Reading the interface of a minibinder against an Acidocella histidine phosphatase

The binder covers a patch made mostly of loops and short helices, where exposed backbone lies among hydrophobic and charged side chains. This surface belongs to a histidine phosphatase family protein from an unclassified Acidocella, and the sequence may represent just one domain. None of these binders has been made or tested; structures and binding effects alike are computed.

Target: MAVPPVPFWFLRHGETDYNARGLSQGALDISLNENGRAQAEAAAPLLVGRGIVAIYSSPMIRTRETSDILNKALNVPIIYDEELREVIFGGMEGKPLHPWFADWMAGTYTPEGAESFAEITERVRGVLTRLLARPGPILIVAHGGVFRALRGVLGLSLEGLTPNAQPLFCMPDTQGWTITLATLDEAPDRA

Starting binder, 64 residues: DERYRRALRQVEAEIRRFYPGFSLDNAEVEQVSDDHLRLRVYLNGVSQVYNIYVDGDRVYIVYA

Predicted complex (target, then binder):
């Protein structure tokens, strides 16, 4: 089943203390830290005026908190979808992501009790296909592992940085998909 | 250390794909252990944290 070729916005939740420490979170329900809240606050104006009609968010606390902060500016419906939850990492939750995470993305290692990269890829294909059939453009608020799988679903390289709370615009064209980072049109005044 | 310089150049190059004028001049670098750097950079006016692991000649950049 092909993903609907319509543009959409994606945003990884703001920073948590586990992100800052390089620890796997998976199904652990960790709140934003102070910097994570600041990140979400700074992201909100980049999304205003983009025509976003709804936020589809993972139900986890870090994505709910991020979505609530963004929605102070956007003022649109927030719809929670369980299939946007972070990858389940099972026995590696709470432990460093290095060195096993690269092997997980490569499909050569799955921690005990975890989703494989193939499994999360199909979960994300399903939810993305369903959500992109809704009236748009939509904003999806989710997680780093979800974004990696989303890149695979869109036929993009799995490599690259996934900053916390940086709005990403996903645009289809005749050659596939592109992802671009939102920016303001002018440089900020230097105080 | 040359390993760490190469790791930092790789991170800078990755960020520059989205922010062409970006520089690590204002970045905060913490050596967490012999093979683990924690890097704090500023994107869109807020900090991002990257955990960088150096394993021989290879550099692994982990989510923030």
């Amino acid at each position: 089943m092909a993903v609907p070729p319509v543009p959409f916005w994606f945003l990884r939740h703001g920073e948590t203390d586990y992100n800052a420490r390089g620890l796997s979170q998976g199904a652990l329900d960790i709140s934003l830290n102070e910097n994570g809240r600041a990140q979400a606050e700074a992201a909100a104006p980049l999304l205003v005026g983009r025509g976003i009609v709804a936020i589809y968010s993972s139900p986890m606390i870090r994505t709910r908190e991020t979505s609530d902060i963004l929605n102070k500016a956007l003022n649109v419906p927030i719809i929670y979808d369980e299939e946007l939850r972070e990858v389940i990492f099972g026995g590696m939750e709470g432990k460093p992501l290095h060195p096993w995470f690269a092997d997980w993305m490569a499909g050569t290692y799955t921690p005990e009790g975890a989703e494989s990269f193939a499994e999360i890829t199909e979960r994300v294909r399903g939810v993305l296909t369903r959500l992109l059939a809704r009236p748009g453009p939509i904003l999806i608020v989710a997680h780093g592992g979800v974004f990696r799988a989303l890149r695979g679903v869109l036929g993009l390289s799995l490599e690259g940085l996934t900053p916390n709370a940086q709005p990403l615009f996903c645009m289809p064209d005749t050659q596939g998909w592109t992802i671009t980072l939102a920016t303001l049109d002018e440089a900020p005044d230097r105080a | 250390d040359e390993r760490y310089r190469r790791a930092l150049r790789q991170v800078e190059a990755e960020i520059r794909r989205f922010y062409p004028g970006f520089s690590l001049d204002n970045a905060e670098v913490e050596q967490v252990s012999d093979d683990h750097l924690r890097l704090r950079v500023y994107l869109n006016g807020v900090s991002q944290v990257y955990n960088i692991y150096v394993d021989g000649d290879r550099v692994y950049i982990v989510y923030a």

Each round mutates the best design so far, initially the starting binder, and is compared with it.

1. Does binding survive R38E intact? Prediction: no, it weakens. Arg38, on the binder's second strand, hydrogen-bonds to the backbone of target Ala20. Glutamate only grazes that residue, and binder Asn51 also loses its bond to target Asn19. A shorter, negative side chain probably suits this spot poorly because it cannot donate a hydrogen bond to a backbone carbonyl. We keep arginine.

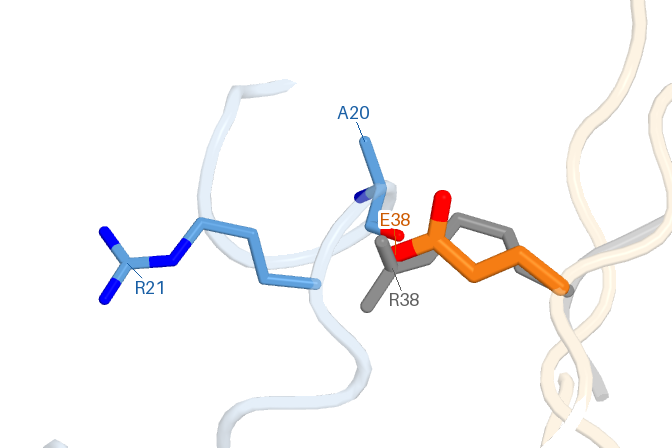
R38E beside target Ala20 and Arg21, with the old side chain gray, the new one orange and target residues blue. Here and below, any dashes link polar atoms that lie close in one sampled model; the text follows the consensus of the predictions, so the two can differ.

2. Might the N51H variant be expected to bind more poorly? Prediction: no, binding should be similar. Asn51, on the third strand, hydrogen-bonds to the target backbone at Asn19 and Ala20 and rests against Gly22. Histidine preserves all this, bonds to Gly22 as well and leans on Arg21, while binder Arg40 gains a salt bridge to target Glu15. It appears to be a workable substitute, but with no clear gain, asparagine stays.

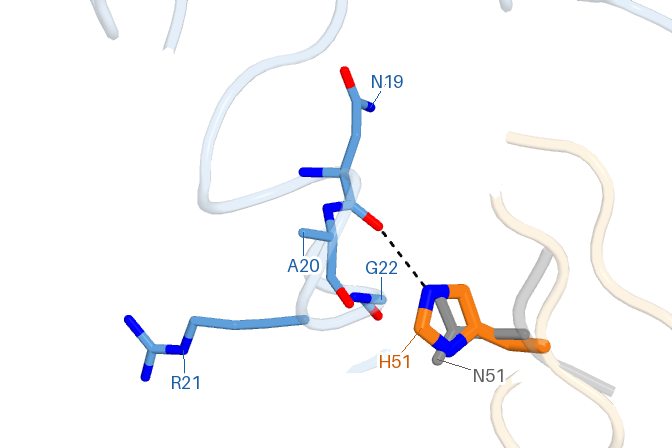
N51H with target Asn19, Ala20, Arg21 and Gly22.

3. Is N51E a better binder, a worse one, or equivalent? Prediction: worse. Glutamate still meets target Gly22 but gives up asparagine's backbone bonds, plausibly because it has no hydrogen to donate. Binder Arg38 picks up target Arg21 and the Arg40 salt bridge reappears, apparently without making up the loss. The mutation is dropped.

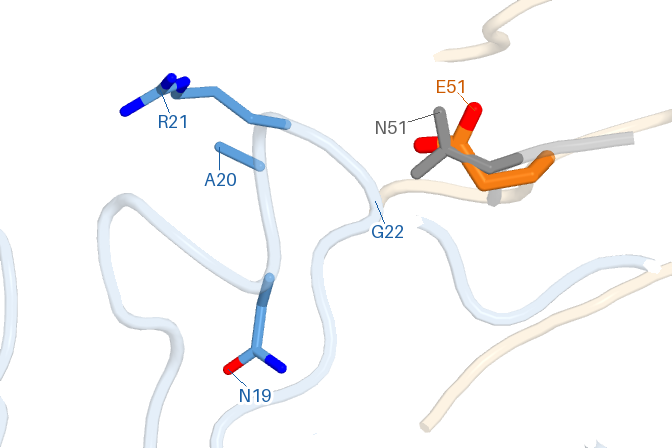
N51E with the target stretch from Asn19 to Gly22.

4. What happens to binding if we go with L43V+Y50R? Prediction: it gets weaker. Position 43, on the second strand, has no lasting target contact with either side chain. On the third strand, Tyr50 lies against target Leu161, which arginine hardly reaches. Trading an aromatic ring for a charge beside leucine may be costly, though the pair does not separate the two effects. Neither is kept.

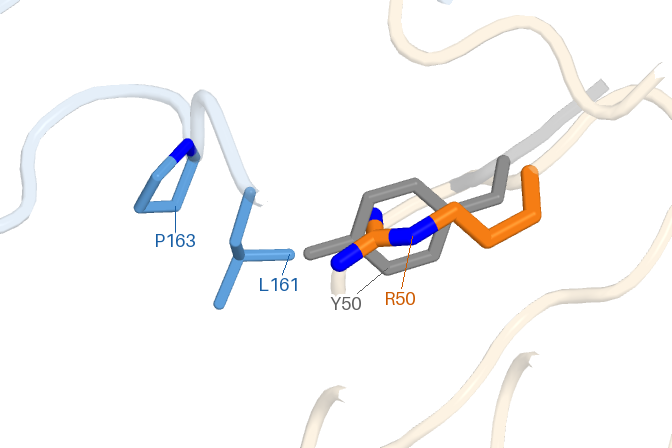
Y50R with target Leu161 and Pro163.

5. Does binding come through N51F+Y63P intact? Prediction: yes, about unchanged. Phenylalanine replaces Asn51's hydrogen bonds with packing along target Ala20, Arg21 and Gly22. Near the binder's C-terminus, Tyr63 contacts target Arg12, Gly144, Arg148 and Thr162; proline retains only Thr162. Meanwhile binder Arg40, Tyr60 and Ala64 gain contacts with target Glu15, Ala102 and Asn19, respectively. Gains may offset losses, and the starting binder stays.

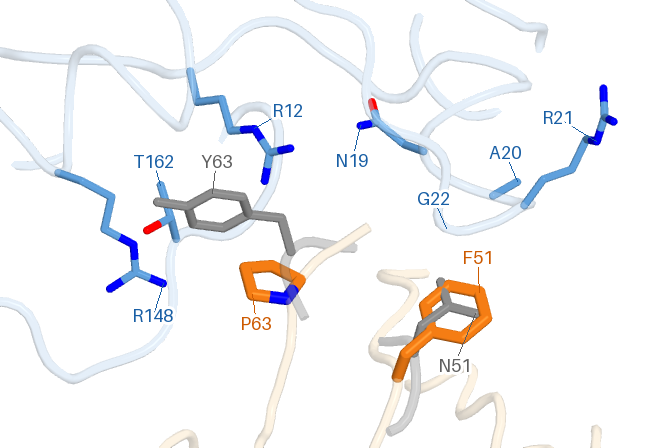
N51F and Y63P with target Asn19 to Gly22, Arg12, Arg148 and Thr162.

6. Should we expect V49Y to bind more poorly? Prediction: yes, poorer binding is expected. Val49, on the third strand, sits against target Ala20. Tyrosine keeps that contact and adds a hydrogen bond from its backbone to target Glu15, while binder Tyr60 and Ala64 gain contacts too. These changes do not explain the decline. We retain valine.

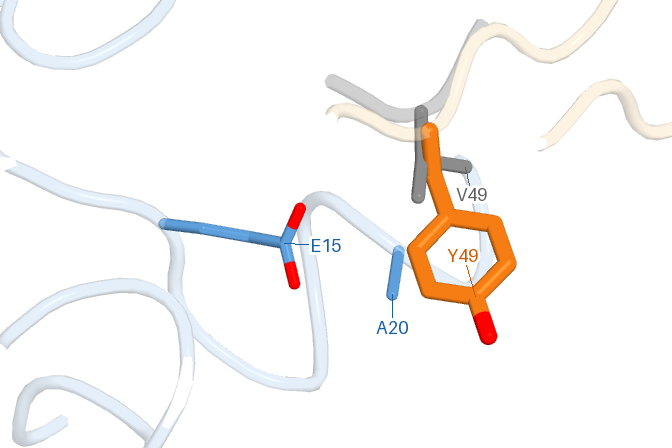
V49Y with target Glu15 and Ala20.

7. How does Y53L rate: better, worse or equivalent? Prediction: a worse binder. Both side chains at this third-strand position touch target His98. With leucine, however, binder Tyr60 moves from His98 to target Ala102, binder Asn51 loses its bond to target Ala20, and binder Tyr19 leaves target Leu181. Despite new contacts from binder Asp35 and Arg40, the flat tyrosine ring may seat the binder better against histidine, and it stays.

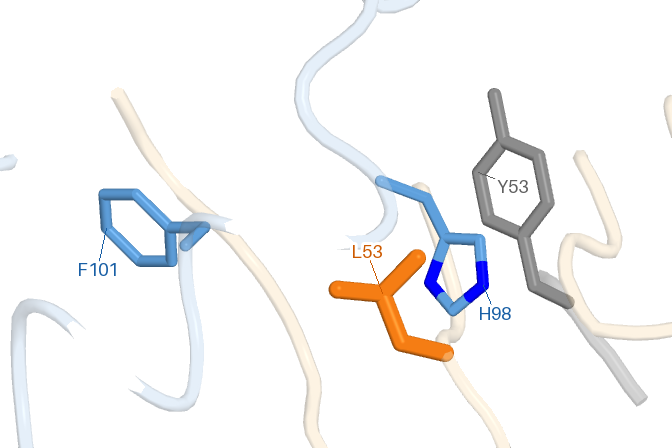
Y53L with target His98 and Phe101.

8. What does R38Q+N51L do to binding? Prediction: it gets weaker. Glutamine maintains Arg38's hydrogen bond to the backbone of target Ala20. Leucine cannot make Asn51's bonds and touches only target Gly22. The visible loss is at position 51, but losing arginine's charge could matter too. Both mutations are discarded.

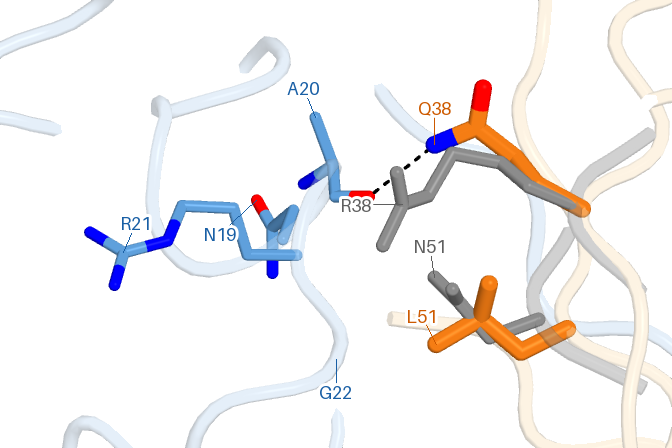
R38Q and N51L with target Asn19, Ala20, Arg21 and Gly22.

9. Does binding survive N44L+Q48N intact? Prediction: no, it weakens. Loop position 44 merely brushes the target, at Gln166 before and Thr183 after. Gln48, on the third strand, lies against target Pro163 and bonds to the backbone of Asn164. Asparagine, one carbon shorter, does neither and just skims target Gln39. Binder Ser47 and Tyr63 also lose interactions. Insufficient reach is a plausible cause, though N44L may contribute. We keep neither.

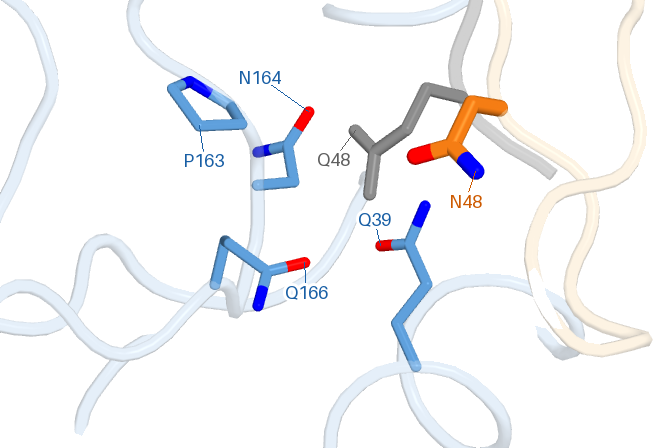
Q48N with target Gln39, Pro163, Asn164 and Gln166.

10. Might N51S be expected to bind more poorly? Prediction: yes, binding should be poorer. Asparagine's hold on target Asn19, Ala20 and Gly22 disappears, and serine makes no persistent contact. It can donate a hydrogen bond but is probably too short to do so here. Asn51 remains.

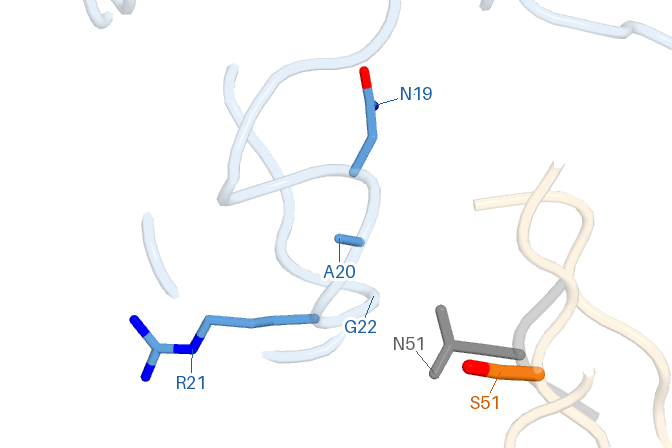
N51S with the target stretch from Asn19 to Gly22.

11. Evaluate R38M+Y63L: better binder, worse binder, or equivalent? Prediction: worse binder. Methionine lacks Arg38's hydrogen bond and scarcely touches target Ala20. Leucine at 63 keeps target Arg148, trades Gly144 and Thr162 for Leu161, and bonds through its backbone to Arg12. The loss at 38 echoes round 1, but either mutation could be responsible, and both are dropped.

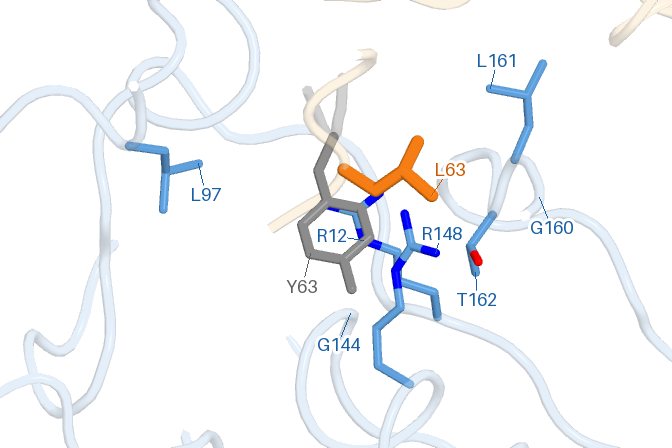
Y63L with target residues including Arg12, Gly144, Arg148, Leu161 and Thr162.

12. What happens to binding with V46W? Prediction: it gets weaker. Val46, on the third strand, contacts target Gln39; tryptophan extends to Ala42 and Gln166 as well. Binder Arg38 and Arg40 gain contacts, but binder Tyr50 leaves target Leu161, and binder Asn51 loses target Ala20 and Gly22. The bulky ring may shift the strand, improving local coverage at the expense of contacts farther along. Valine stays.

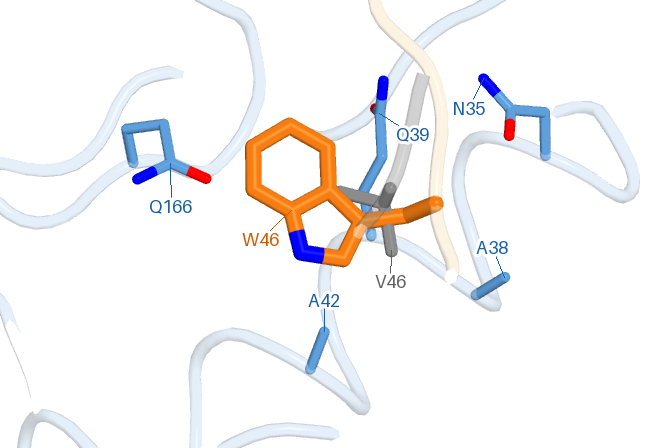
V46W with target Asn35, Ala38, Gln39, Ala42 and Gln166.

13. Is binding intact after R40Q+Y53E? Prediction: no, it weakens. Arg40, on the second strand, lightly touches target Glu15 and Asn35, whereas glutamine has no stable contact. Glutamate at 53 still meets target His98, and binder Ser47 loses a hydrogen bond to target Asn35. Losing the ring at 53 would fit round 7, but this pair cannot establish the cause. Neither mutation is retained.

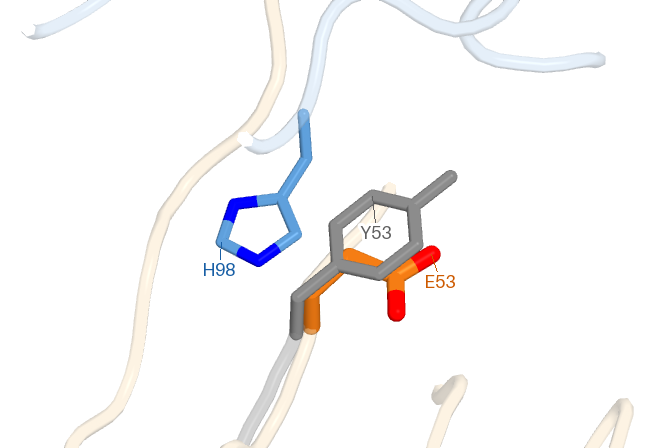
Y53E with target His98.

14. Might the E14R variant be expected to bind more poorly? Prediction: no, it should bind better. Glu14, on the first helix, only brushes target Leu161; arginine brushes both Leu161 and Glu159. Binder Tyr63 gains a hydrogen bond from its backbone to target Arg148, while binder Tyr50 loses target Leu161. Reversing the charge near Glu159 may turn repulsion into attraction, even without a steady salt bridge. This becomes the best design so far.

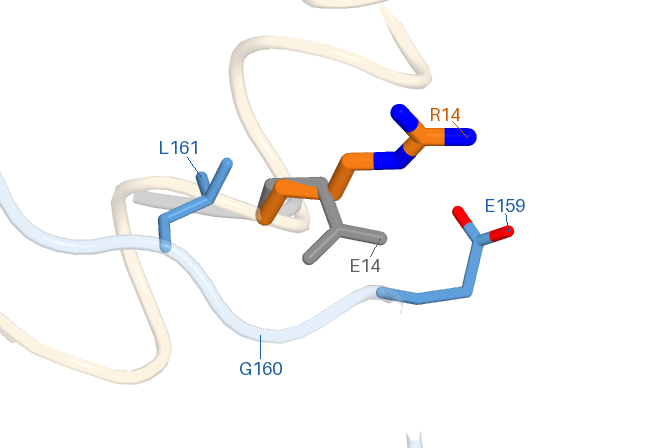
E14R with target Glu159, Gly160 and Leu161.

15. With Arg14 in place, is L43V+N44R better, worse or equivalent? Prediction: a better binder. In the best design so far, Leu43 grazes target Gln166 and Asn44 hydrogen-bonds to it. Neither replacement maintains a target contact. Elsewhere, binder Phe18 moves from target Leu161 to Glu159, binder Tyr19 settles against Leu161, and binder Val49 gains target Glu15, while binder Tyr63 loses target Thr162. The benefit may therefore come indirectly, through a changed fit, and neither mutation can claim it alone. Both are carried forward.

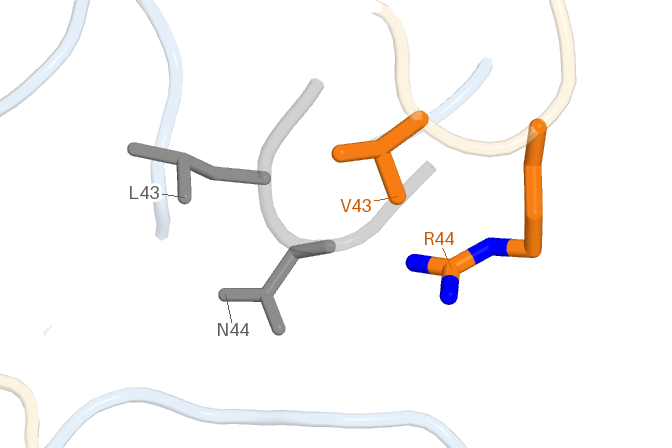
L43V and N44R, with the old binder overlaid on the new pose and no target residue near enough to draw.

16. What happens to binding if we go with V46Q+N51F? Prediction: it gets much weaker. Val46 now contacts target Ala38 and Gln39; glutamine exchanges Ala38 for Ala42. Phenylalanine again swaps Asn51's hydrogen bonds for packing on target Ala20, Arg21 and Gly22. Binder Phe18, Tyr19 and Val49 lose interactions with target Glu159, Leu161 and Glu15, respectively. Phe51 was tolerated in round 5, but with a different partner mutation and parent, so we cannot blame Gln46 alone. Both are rejected.

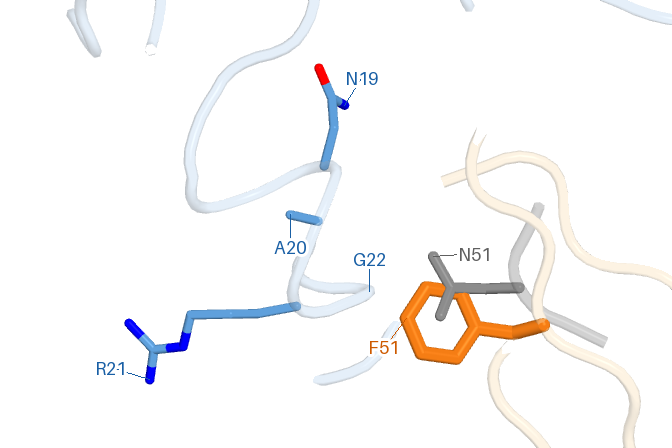
N51F with target Asn19, Ala20, Arg21 and Gly22.

The best design overall comes from round 15. It carries E14R+L43V+N44R and is predicted to bind far better than the starting binder, with a confidently modelled interface.

Final binder: DERYRRALRQVEARIRRFYPGFSLDNAEVEQVSDDHLRLRVYVRGVSQVYNIYVDGDRVYIVYA

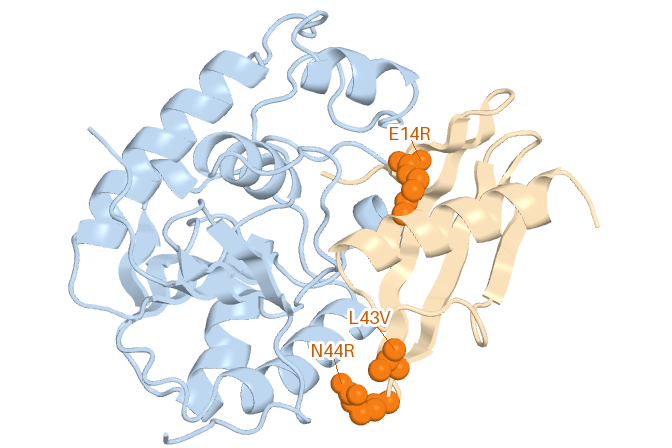
The final complex, with the target pale blue, the binder pale orange and side chains that differ from the start as orange spheres.

What does this target want? The predictions favor hydrogen-bond donors long enough to reach its backbone: binder Arg38 and Asn51 (or histidine at 51) for the target's Asn19 to Gly22 stretch, and binder Gln48 for target Asn164. On the same strand as Gln48, they favor compact valines at 46 and 49 and an aromatic ring at 53 against target His98. Binder Ser47 bonds to target Asn35 and Gln39 in the final model.

Around target Glu159 and Leu161, the predictions favor positive charge beside hydrophobic packing: arginine at binder position 14, with binder Arg17 forming a salt bridge to Glu159 and binder Phe18, Tyr19, Ile61 and Tyr63 covering the loop. Val43 and Arg44 are favored as a pair, despite lacking direct contact.

The predictions argue against glutamate at binder positions 14, 38 and 51, serine at 51, leucine at 53, and large aromatics at 46 and 49. They also caution against trusting an added contact by itself: the salt bridge from binder Arg40 to target Glu15 appears in the final design, but also in several variants predicted to bind worse.